Target, Mini-ribonuclease 3 from Oscillospiraceae: MLEEIRKSFAGRFLKPSQYSALTLAYIGDCVYELYVRSYLIRQTDYKVNMLHKKATKFVCAKAQAEFYHKIEGMLTEEESAVFHRGRNTKSQPPKNANVSDYRIATGVEALIGYLYLKQEDSRLSQLMEYLFV

Starting nanobody: QVQLQESGGGLVQAGGSLRLSCAASGNIDLIIAMGWYRQAPGKEREFVAAINTGGLTVYADSVKGRFTISRDNAKNTVYLQMNSLKPEDTAVYYCASGPVTYWGQGTQVTVSS

Predicted starting complex, target first:
């Protein structure tokens, strides 16, 4: 499925390294949420209002920061560099957000977006497992 | 549903070793990454270690170099080898898996000085 989506937009594609960190985070936010939602519908028989409530627990900045702290030691130099580009982006956190968690979440989304655009689907799936443990 | 059963806890002197086991049963197809958490009296439950389906491992900084997580897929069992135990490692150890977080009943580890 993800391969066919990427194929549908072929020919107008920068190299993944050429995208800004915010652009990587933009697509990475969607990819990250797709993994969460796909996992929940495979693992549960919840009605949609409960699926949404459960998904919110995994997609919030705090959950993304906790996820990063689990996986940071296994990142390659290349992956760590992309994460830090996203974390170091100047952006305004939401009102009442923990600033550190928000910045880490942006770094996570940039990393996920990068791996998605690089077509590293196996690596991406292996990392995402730690969100669910 | 998935059931997780921990074993291997006990009393050990500081500097000693223990090996915890977590056997998974039920809907095994639901299991991906598996891990260990621990909770000392009066403290929050904290992450210890996890292993994914590809065998990649992660550890909390407090246990790195002393603890080793491993997995036997044929037995649907994960192990935590705990070496060089310290009194600070005293806790109930819980096995965990899944997005809704399946938990075992816990196994007590007590490290005497």
């Amino acid at each position: 499925m993800l391969e066919e989506i990427r194929k549908s937009f072929a020919g107008r594609f920068l190299k993944p390294s050429q995208y800004s960190a915010l652009t990587l985070a933009y697509i990475g936010d969607c990819v990250y949420e797709l993994y969460v939602r796909s996992y929940l519908i495979r693992q549960t028989d919840y009605k949609v209002n409960m699926l949404h409530k459960k998904a919110t627990k995994f997609v919030c900045a705090k959950a993304q920061a906790e996820f990063y702290h689990k996986i940071e030691g296994m990142l390659t130099e290349e992956e760590s560099a992309v994460f830090h580009r996203g974390r170091n982006t100047k952006s305004q956190p939401p009102k009442n957000a923990n600033v550190s968690d928000y910045r880490i979440a942006t770094g996570v989304e940039a990393l996920i977006g990068y791996l998605y655009l690089k077509q590293e689907d196996s690596r991406l799936s292996q990392l995402m497992e730690y969100l669910f443990v | 549903q998935v059931q997780l059963q921990e074993s291997g806890g006990g009393l050990v002197q500081a500097g000693g070793s223990l090996r915890l086991s977590c056997a998974a049963s039920g809907n095994i197809d639901l299991i991906i990454a598996m891990g260990w958490y621990r909770q000392a009296p009066g403290k929050e439950r904290e992450f210890v270690a996890a292993i994914n389906t590809g065998g990649l491992t992660v550890y909390a900084d407090s246990v790195k170099g002393r603890f080793t997580i491993s997995r036997d897929n044929a037995k649907n069992t994960v192990y935590l080898q705990m070496n060089s135990l310290k009194p600070e490692d005293t806790a109930v150890y819980y096995c965990a898996s899944g997005p809704v977080t399946y938990w075992g009943q816990g196994t007590q580890v007590t490290v005497s000085s």

The site is mostly helical, spanning target Tyr39 and Gln43, Lys70 and Met74, and the C-terminal stretch from Gln126 to Val133. The nanobody meets it with all three CDR loops and framework residues Tyr37 and Phe47. Numbering is sequential along each chain, rather than by an antibody scheme. All structures, and all judgments of whether binding rises, falls or holds, are computed rather than measured.

## Variant 1

How would you describe the impact of p.Ala33Ser + p.Val58Trp + p.Ser97Val on binding?

Prediction: Strongly negative, most likely. Binder Ala33 (CDR1) rests against target Glu129 and Val133, Val58 (CDR2) against Met74 and Tyr130, and Ser97 (CDR3) grazes Phe132. The variant cannot be placed reliably. Tryptophan may be too bulky, but no mutation is isolated.

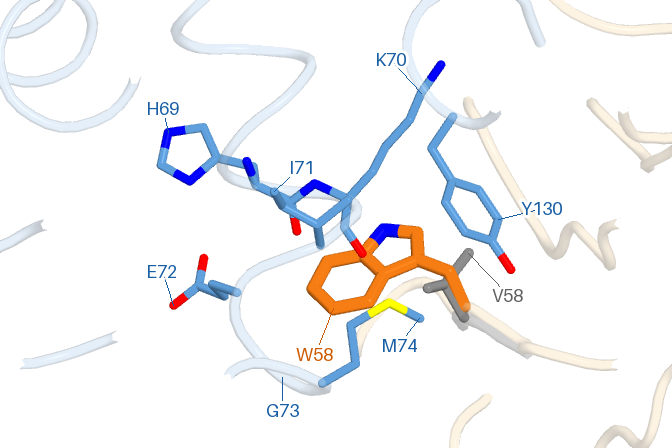
p.Val58Trp overlaid on the earlier pose near target Lys70, Met74 and Tyr130, with the old side chain gray, the new orange and the target blue. Here and below, any dashes link polar atoms that lie close in one sampled model; the text counts only contacts that most of the models share.

## Variant 2

Give a verdict on p.Ile32Asn: tighter, looser or the same binding?

Prediction: Looser. In CDR1, Ile32 lies against target Tyr39, Glu129 and Phe132. Asparagine only brushes Tyr39, Arg42 and Glu129, and binder Val100 loses target Tyr46. A polar amide probably suits this aromatic patch poorly.

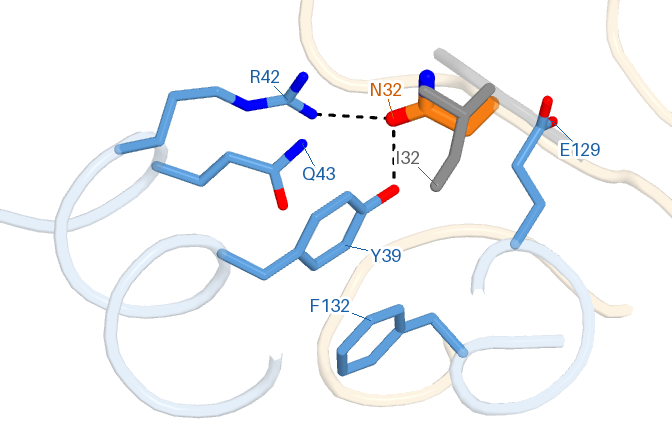
p.Ile32Asn beside target Tyr39, Glu129 and Phe132.

## Variant 3

True or false: p.Val58Phe + p.Pro99Arg + p.Tyr102Gln strengthens binding.

Prediction: False; binding weakens greatly. Besides enlarging Val58, this replaces CDR3's Pro99, which touches target Tyr39, Gln43 and Phe132, and Tyr102, which skims Gln43. No dependable pose emerges, and the cause could be any of them.

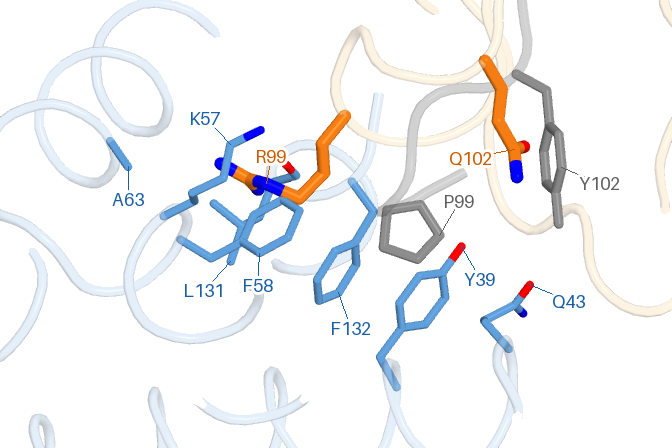
p.Pro99Arg + p.Tyr102Gln overlaid near target Tyr39, Gln43 and Phe132.

## Variant 4

Would p.Ala50Met bind more weakly or more strongly than the best design so far?

Prediction: Much more weakly. Ala50 in CDR2 presses its methyl group against target Tyr130. With methionine the pose becomes uncertain, suggesting little room for a long side chain.

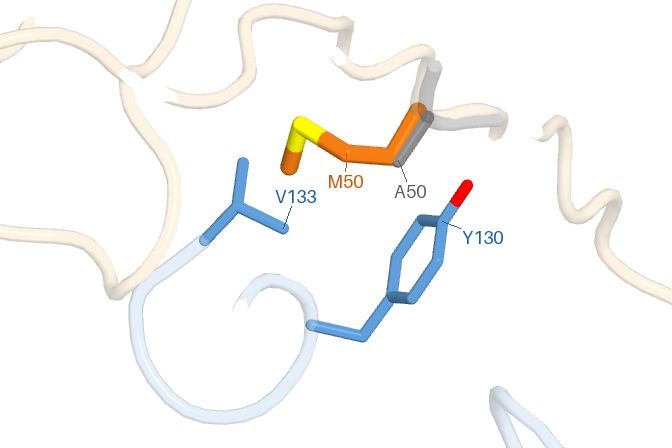
p.Ala50Met overlaid near target Tyr130 and Val133.

## Variant 5

What impact does p.Gly98Val have on binding?

Prediction: Very negative, most likely. Gly98 in CDR3 forms a backbone-to-backbone hydrogen bond with target Phe132. Valine leaves no credible pose, perhaps because that close approach needs glycine's small size or flexibility.

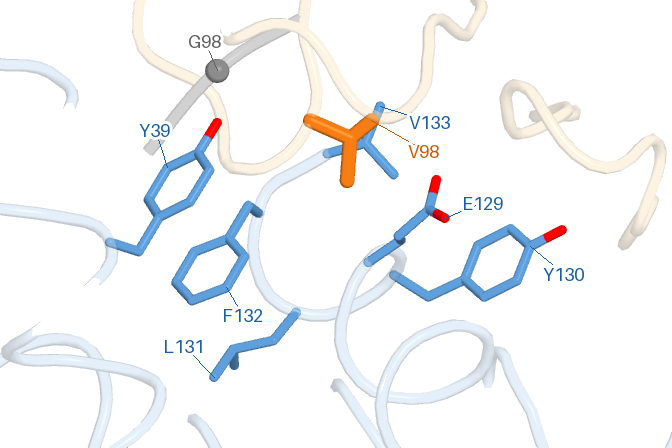
p.Gly98Val overlaid near target Tyr39 and Phe132.

## Variant 6

Does p.Gly35Ala + p.Ile51Asp + p.Asn52Thr make binding tighter, looser or the same?

Prediction: Far looser. Gly35 (CDR1) and Ile51 (CDR2) only graze the target, whereas Asn52 hydrogen-bonds to the backbone of target Gln126 and contacts Glu129 and Tyr130. The variant has no trustworthy pose; disturbing that network is one possible cause.

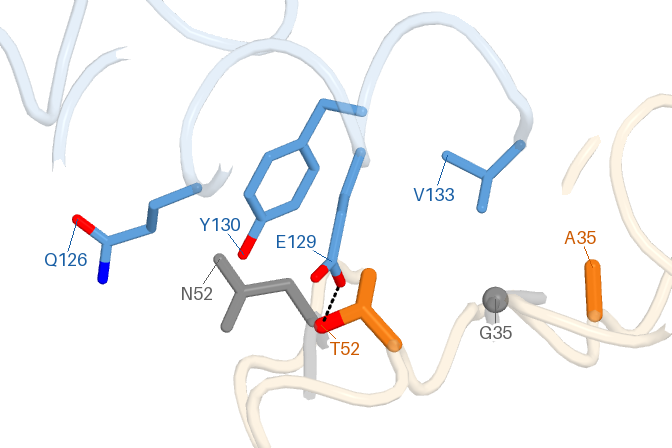
p.Asn52Thr + p.Gly35Ala with target Gln126, Glu129, Tyr130 and Val133.

## Variant 7

True or false: p.Thr101Asp strengthens binding.

Prediction: True, binding improves. Thr101 in CDR3 has no lasting contact, while aspartate forms a salt bridge with target Lys54. The charge pairing apparently outweighs losing Ile32's contact with target Phe132 and the hydrogen bonds from Ala33 to Glu129 and Asn52 to Gln126. This becomes the best design so far.

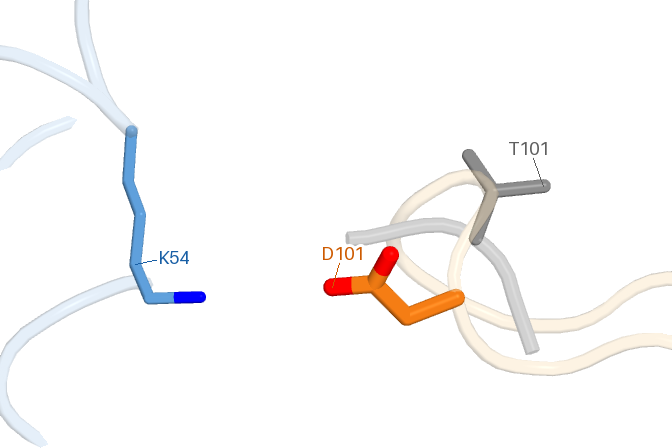
p.Thr101Asp beside target Lys54, with the old binder overlaid on the new pose.

## Variant 8

Would p.Ala33Gln bind more weakly or more strongly than the best design so far?

Prediction: Much more weakly. Ala33 nestles against target Glu129 and Val133. Glutamine probably overfills that space, and the complex cannot be modelled with confidence.

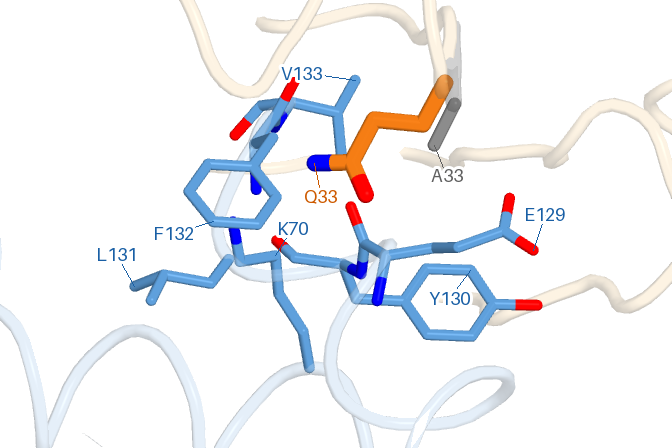
p.Ala33Gln overlaid near target Glu129, Tyr130 and Val133.

## Variant 9

How would you describe the impact of p.Asp29Ser + p.Leu30Ile + p.Ile32Leu?

Prediction: Negative, most likely. In CDR1, Asp29's backbone hydrogen bond to target Arg42 fades to a light touch with serine. Ile30 retains target Arg42 and Gln43, and Leu32 retains Tyr39 and Glu129. Binder Ala33 and Asn52 regain hydrogen bonds, so the contacts explain the decline only partly.

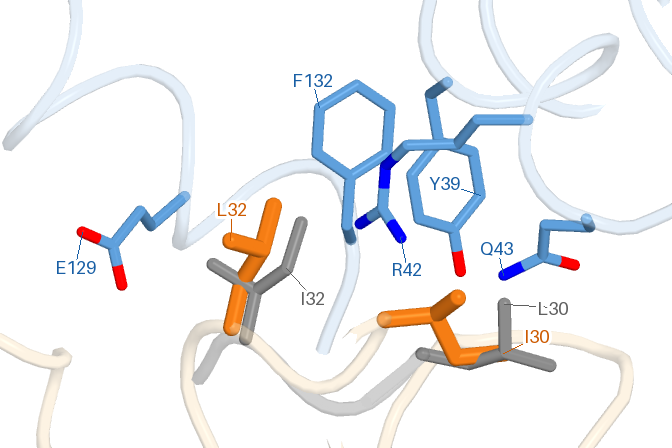
p.Ile32Leu + p.Leu30Ile beside target Tyr39, Arg42, Gln43 and Glu129.

## Variant 10

Give a verdict on p.Ile32Thr + p.Thr57Ser + p.Ala96Asp: tighter, looser or the same?

Prediction: Far looser. Ile32 contacts target Tyr39 and Glu129, while Thr57 (CDR2) skims Tyr130 and Ala96 (CDR3) skims Val133. No reliable pose remains. A more polar residue 32 or a charge beside Val133 could be responsible.

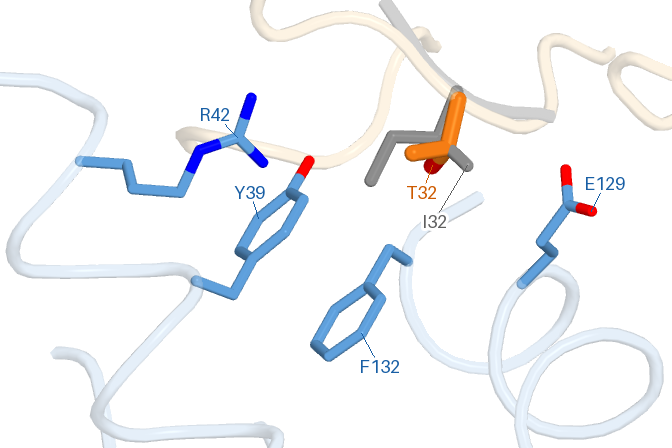
p.Ile32Thr beside target Tyr39, Glu129 and Phe132.

## Variant 11

True or false: p.Ile32Leu + p.Gly54Ala + p.Leu56Gln strengthens binding.

Prediction: True. Leu32 keeps target Tyr39 and Glu129. In CDR2, Ala54 reaches target Gln126, which glycine does not, while Gln56 gives up Gln126 but keeps Met74 and a backbone hydrogen bond to Tyr130. Binder Ala33 and Asn52 recover hydrogen bonds, though they also do in variant 9. No mutation earns sole credit, and all carry forward.

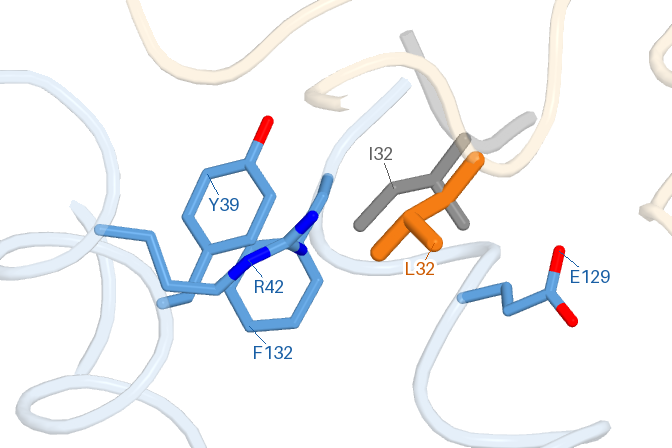
p.Ile32Leu beside target Tyr39, Glu129 and Phe132.

## Variant 12

Would p.Gly55Asn + p.Thr57Pro + p.Tyr102His bind more weakly or more strongly than the best design so far?

Prediction: More strongly, most likely. Residues 55 (CDR2) and 102 (CDR3) have no persistent contact before or after, and Pro57 grazes target Tyr130 as threonine does. The effect may be indirect, through loop shape: binder Leu32 gains target Phe132, and Ala33 and Asn52 engage Tyr130 more, although Pro99 loses Gln43. All three mutations carry forward.

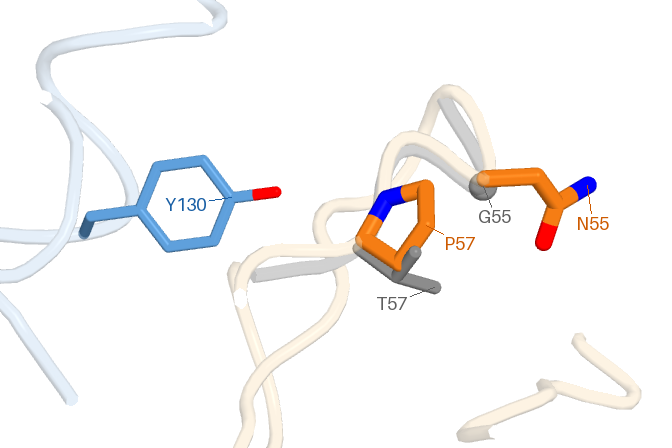
p.Thr57Pro + p.Gly55Asn with target Tyr130.

## Variant 13

What impact does p.Ala50Asp have on binding?

Prediction: Strongly negative, most likely. Ala50 now touches target Tyr130 and Val133, and aspartate leaves the pose unresolved. Burying a charge is costly, but methionine's result suggests that size matters too.

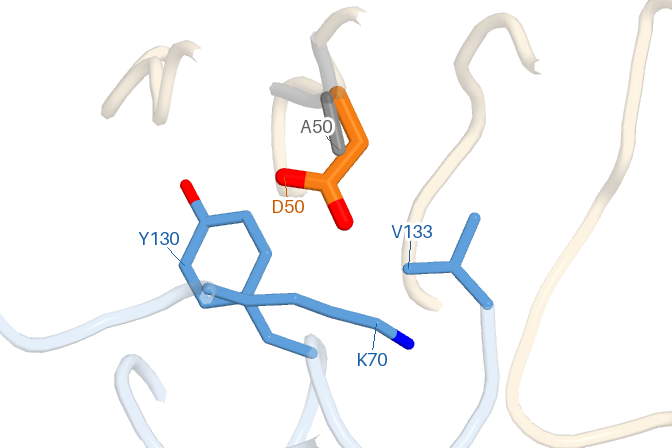
p.Ala50Asp overlaid near target Lys70, Tyr130 and Val133.

## Variant 14

Does p.Ala50Asn + p.Asn52Tyr + p.Ala54Glu make binding tighter, looser or the same?

Prediction: Far looser. These CDR2 residues line the target from Gln126 to Val133, and each grows larger. No convincing pose results; crowding is plausible, as is losing Asn52's hydrogen bond to Gln126.

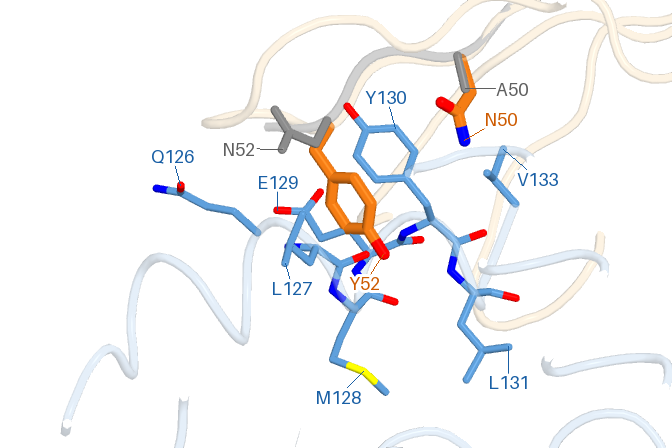
p.Asn52Tyr + p.Ala50Asn overlaid near target Gln126, Glu129, Tyr130 and Val133.

## Variant 15

True or false: p.Leu32Tyr + p.Val58Leu + p.Gly98Asp strengthens binding.

Prediction: False; binding weakens greatly. Tyr32 keeps leucine's partners and Leu58 adds target Ile71, but Asp98 trades the backbone bond with target Phe132 for a hydrogen bond to Tyr39. Binder Ala33 and Tyr37 lose hydrogen bonds to target Glu129 and Lys70. These losses seem to outweigh the added contacts.

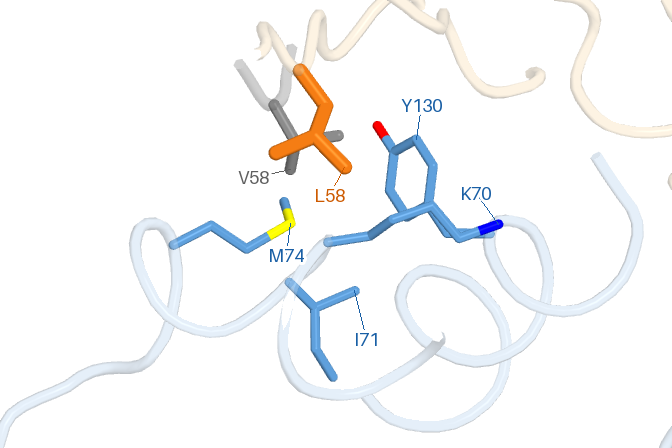
p.Val58Leu beside target Lys70, Ile71, Met74 and Tyr130.

## Variant 16

Would p.Ala33Gln + p.Ser97His + p.Pro99Tyr bind more weakly or more strongly than the best design so far?

Prediction: Much more weakly. Larger residues replace Ala33 against target Glu129, Tyr130 and Val133, Ser97 near Phe132, and Pro99 against Tyr39. The pose becomes doubtful, as it does with p.Ala33Gln alone.

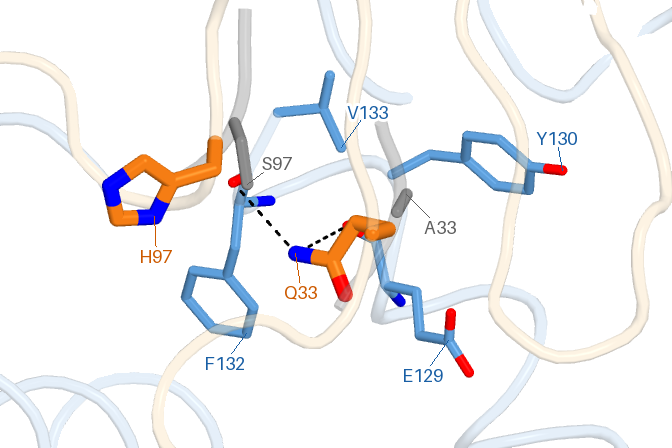
p.Ala33Gln + p.Ser97His with target Glu129, Tyr130, Phe132 and Val133.

## Variant 17

How would you describe the impact of p.Gly35Leu?

Prediction: Very negative, most likely. Leucine turns glycine's faint touch on target Val133 into firm contact, and binder Pro99 gains Phe132. However, binder Asp29 and Leu30 lose their hold on target Arg42 and Gln43, suggesting that the bulk shifts the nanobody.

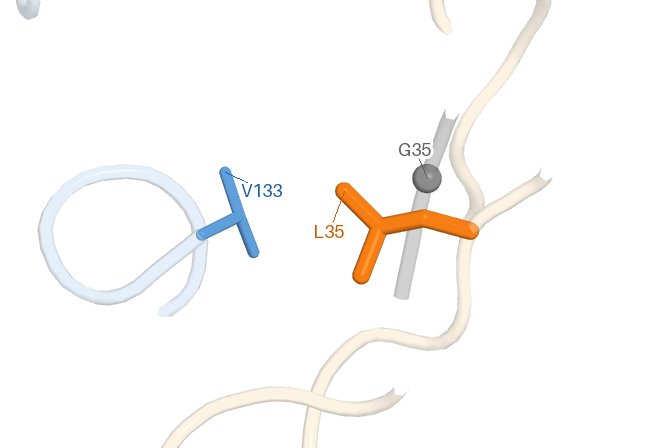
p.Gly35Leu beside target Val133.

## Variant 18

Give a verdict on p.Ile51Tyr: tighter, looser or the same?

Prediction: Far looser. Ile51 only grazes target Tyr130, yet tyrosine leaves no dependable pose. Contacts do not explain this; isoleucine may support CDR2's shape from within.

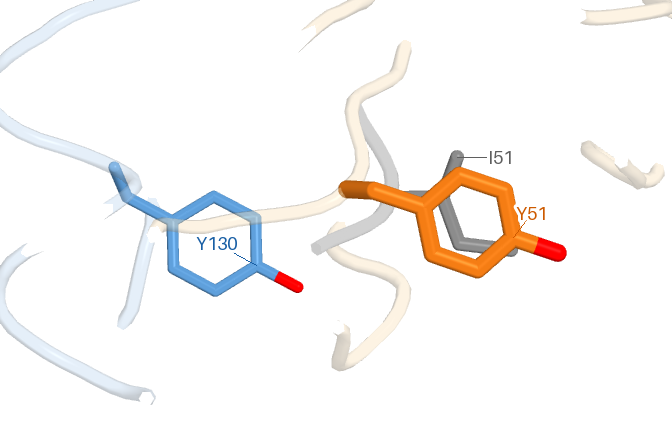
p.Ile51Tyr overlaid near target Tyr130.

## What the target wants

The best design overall is variant 12, predicted to bind far better than the start: QVQLQESGGGLVQAGGSLRLSCAASGNIDLILAMGWYRQAPGKEREFVAAINTANQPVYADSVKGRFTISRDNAKNTVYLQMNSLKPEDTAVYYCASGPVDHWGQGTQVTVSS

It carries p.Ile32Leu + p.Gly54Ala + p.Gly55Asn + p.Leu56Gln + p.Thr57Pro + p.Thr101Asp + p.Tyr102His. In its confidently modelled interface, Asp101 pairs with target Lys57 rather than Lys54, and Gln56 hydrogen-bonds to target Gln126.

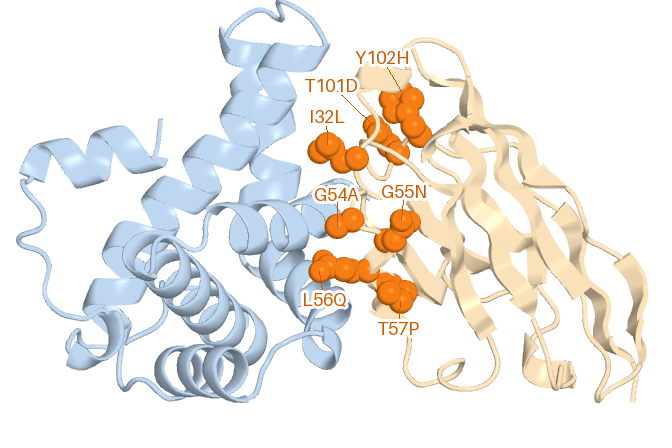
The final complex, with the target pale blue, the binder pale orange and side chains that differ from the start as orange spheres.

The predictions favor a close fit around the target's C-terminal stretch. That means alanine at binder positions 33 and 50, glycine at 35 and 98, and an aliphatic residue at 32 against target Tyr39 and Phe132. The best design also retains hydrogen bonds from Asn52 and Thr53 to target Gln126 and Glu129, and from Tyr37 to Lys70 and Val133, with Val58 against Met74 and Tyr130.

At the edge, the predictions favor an acidic residue 101 facing the target's lysines. They disfavor enlarging the small central residues, making position 32 polar, and replacing Ile51, even though it hardly meets the target.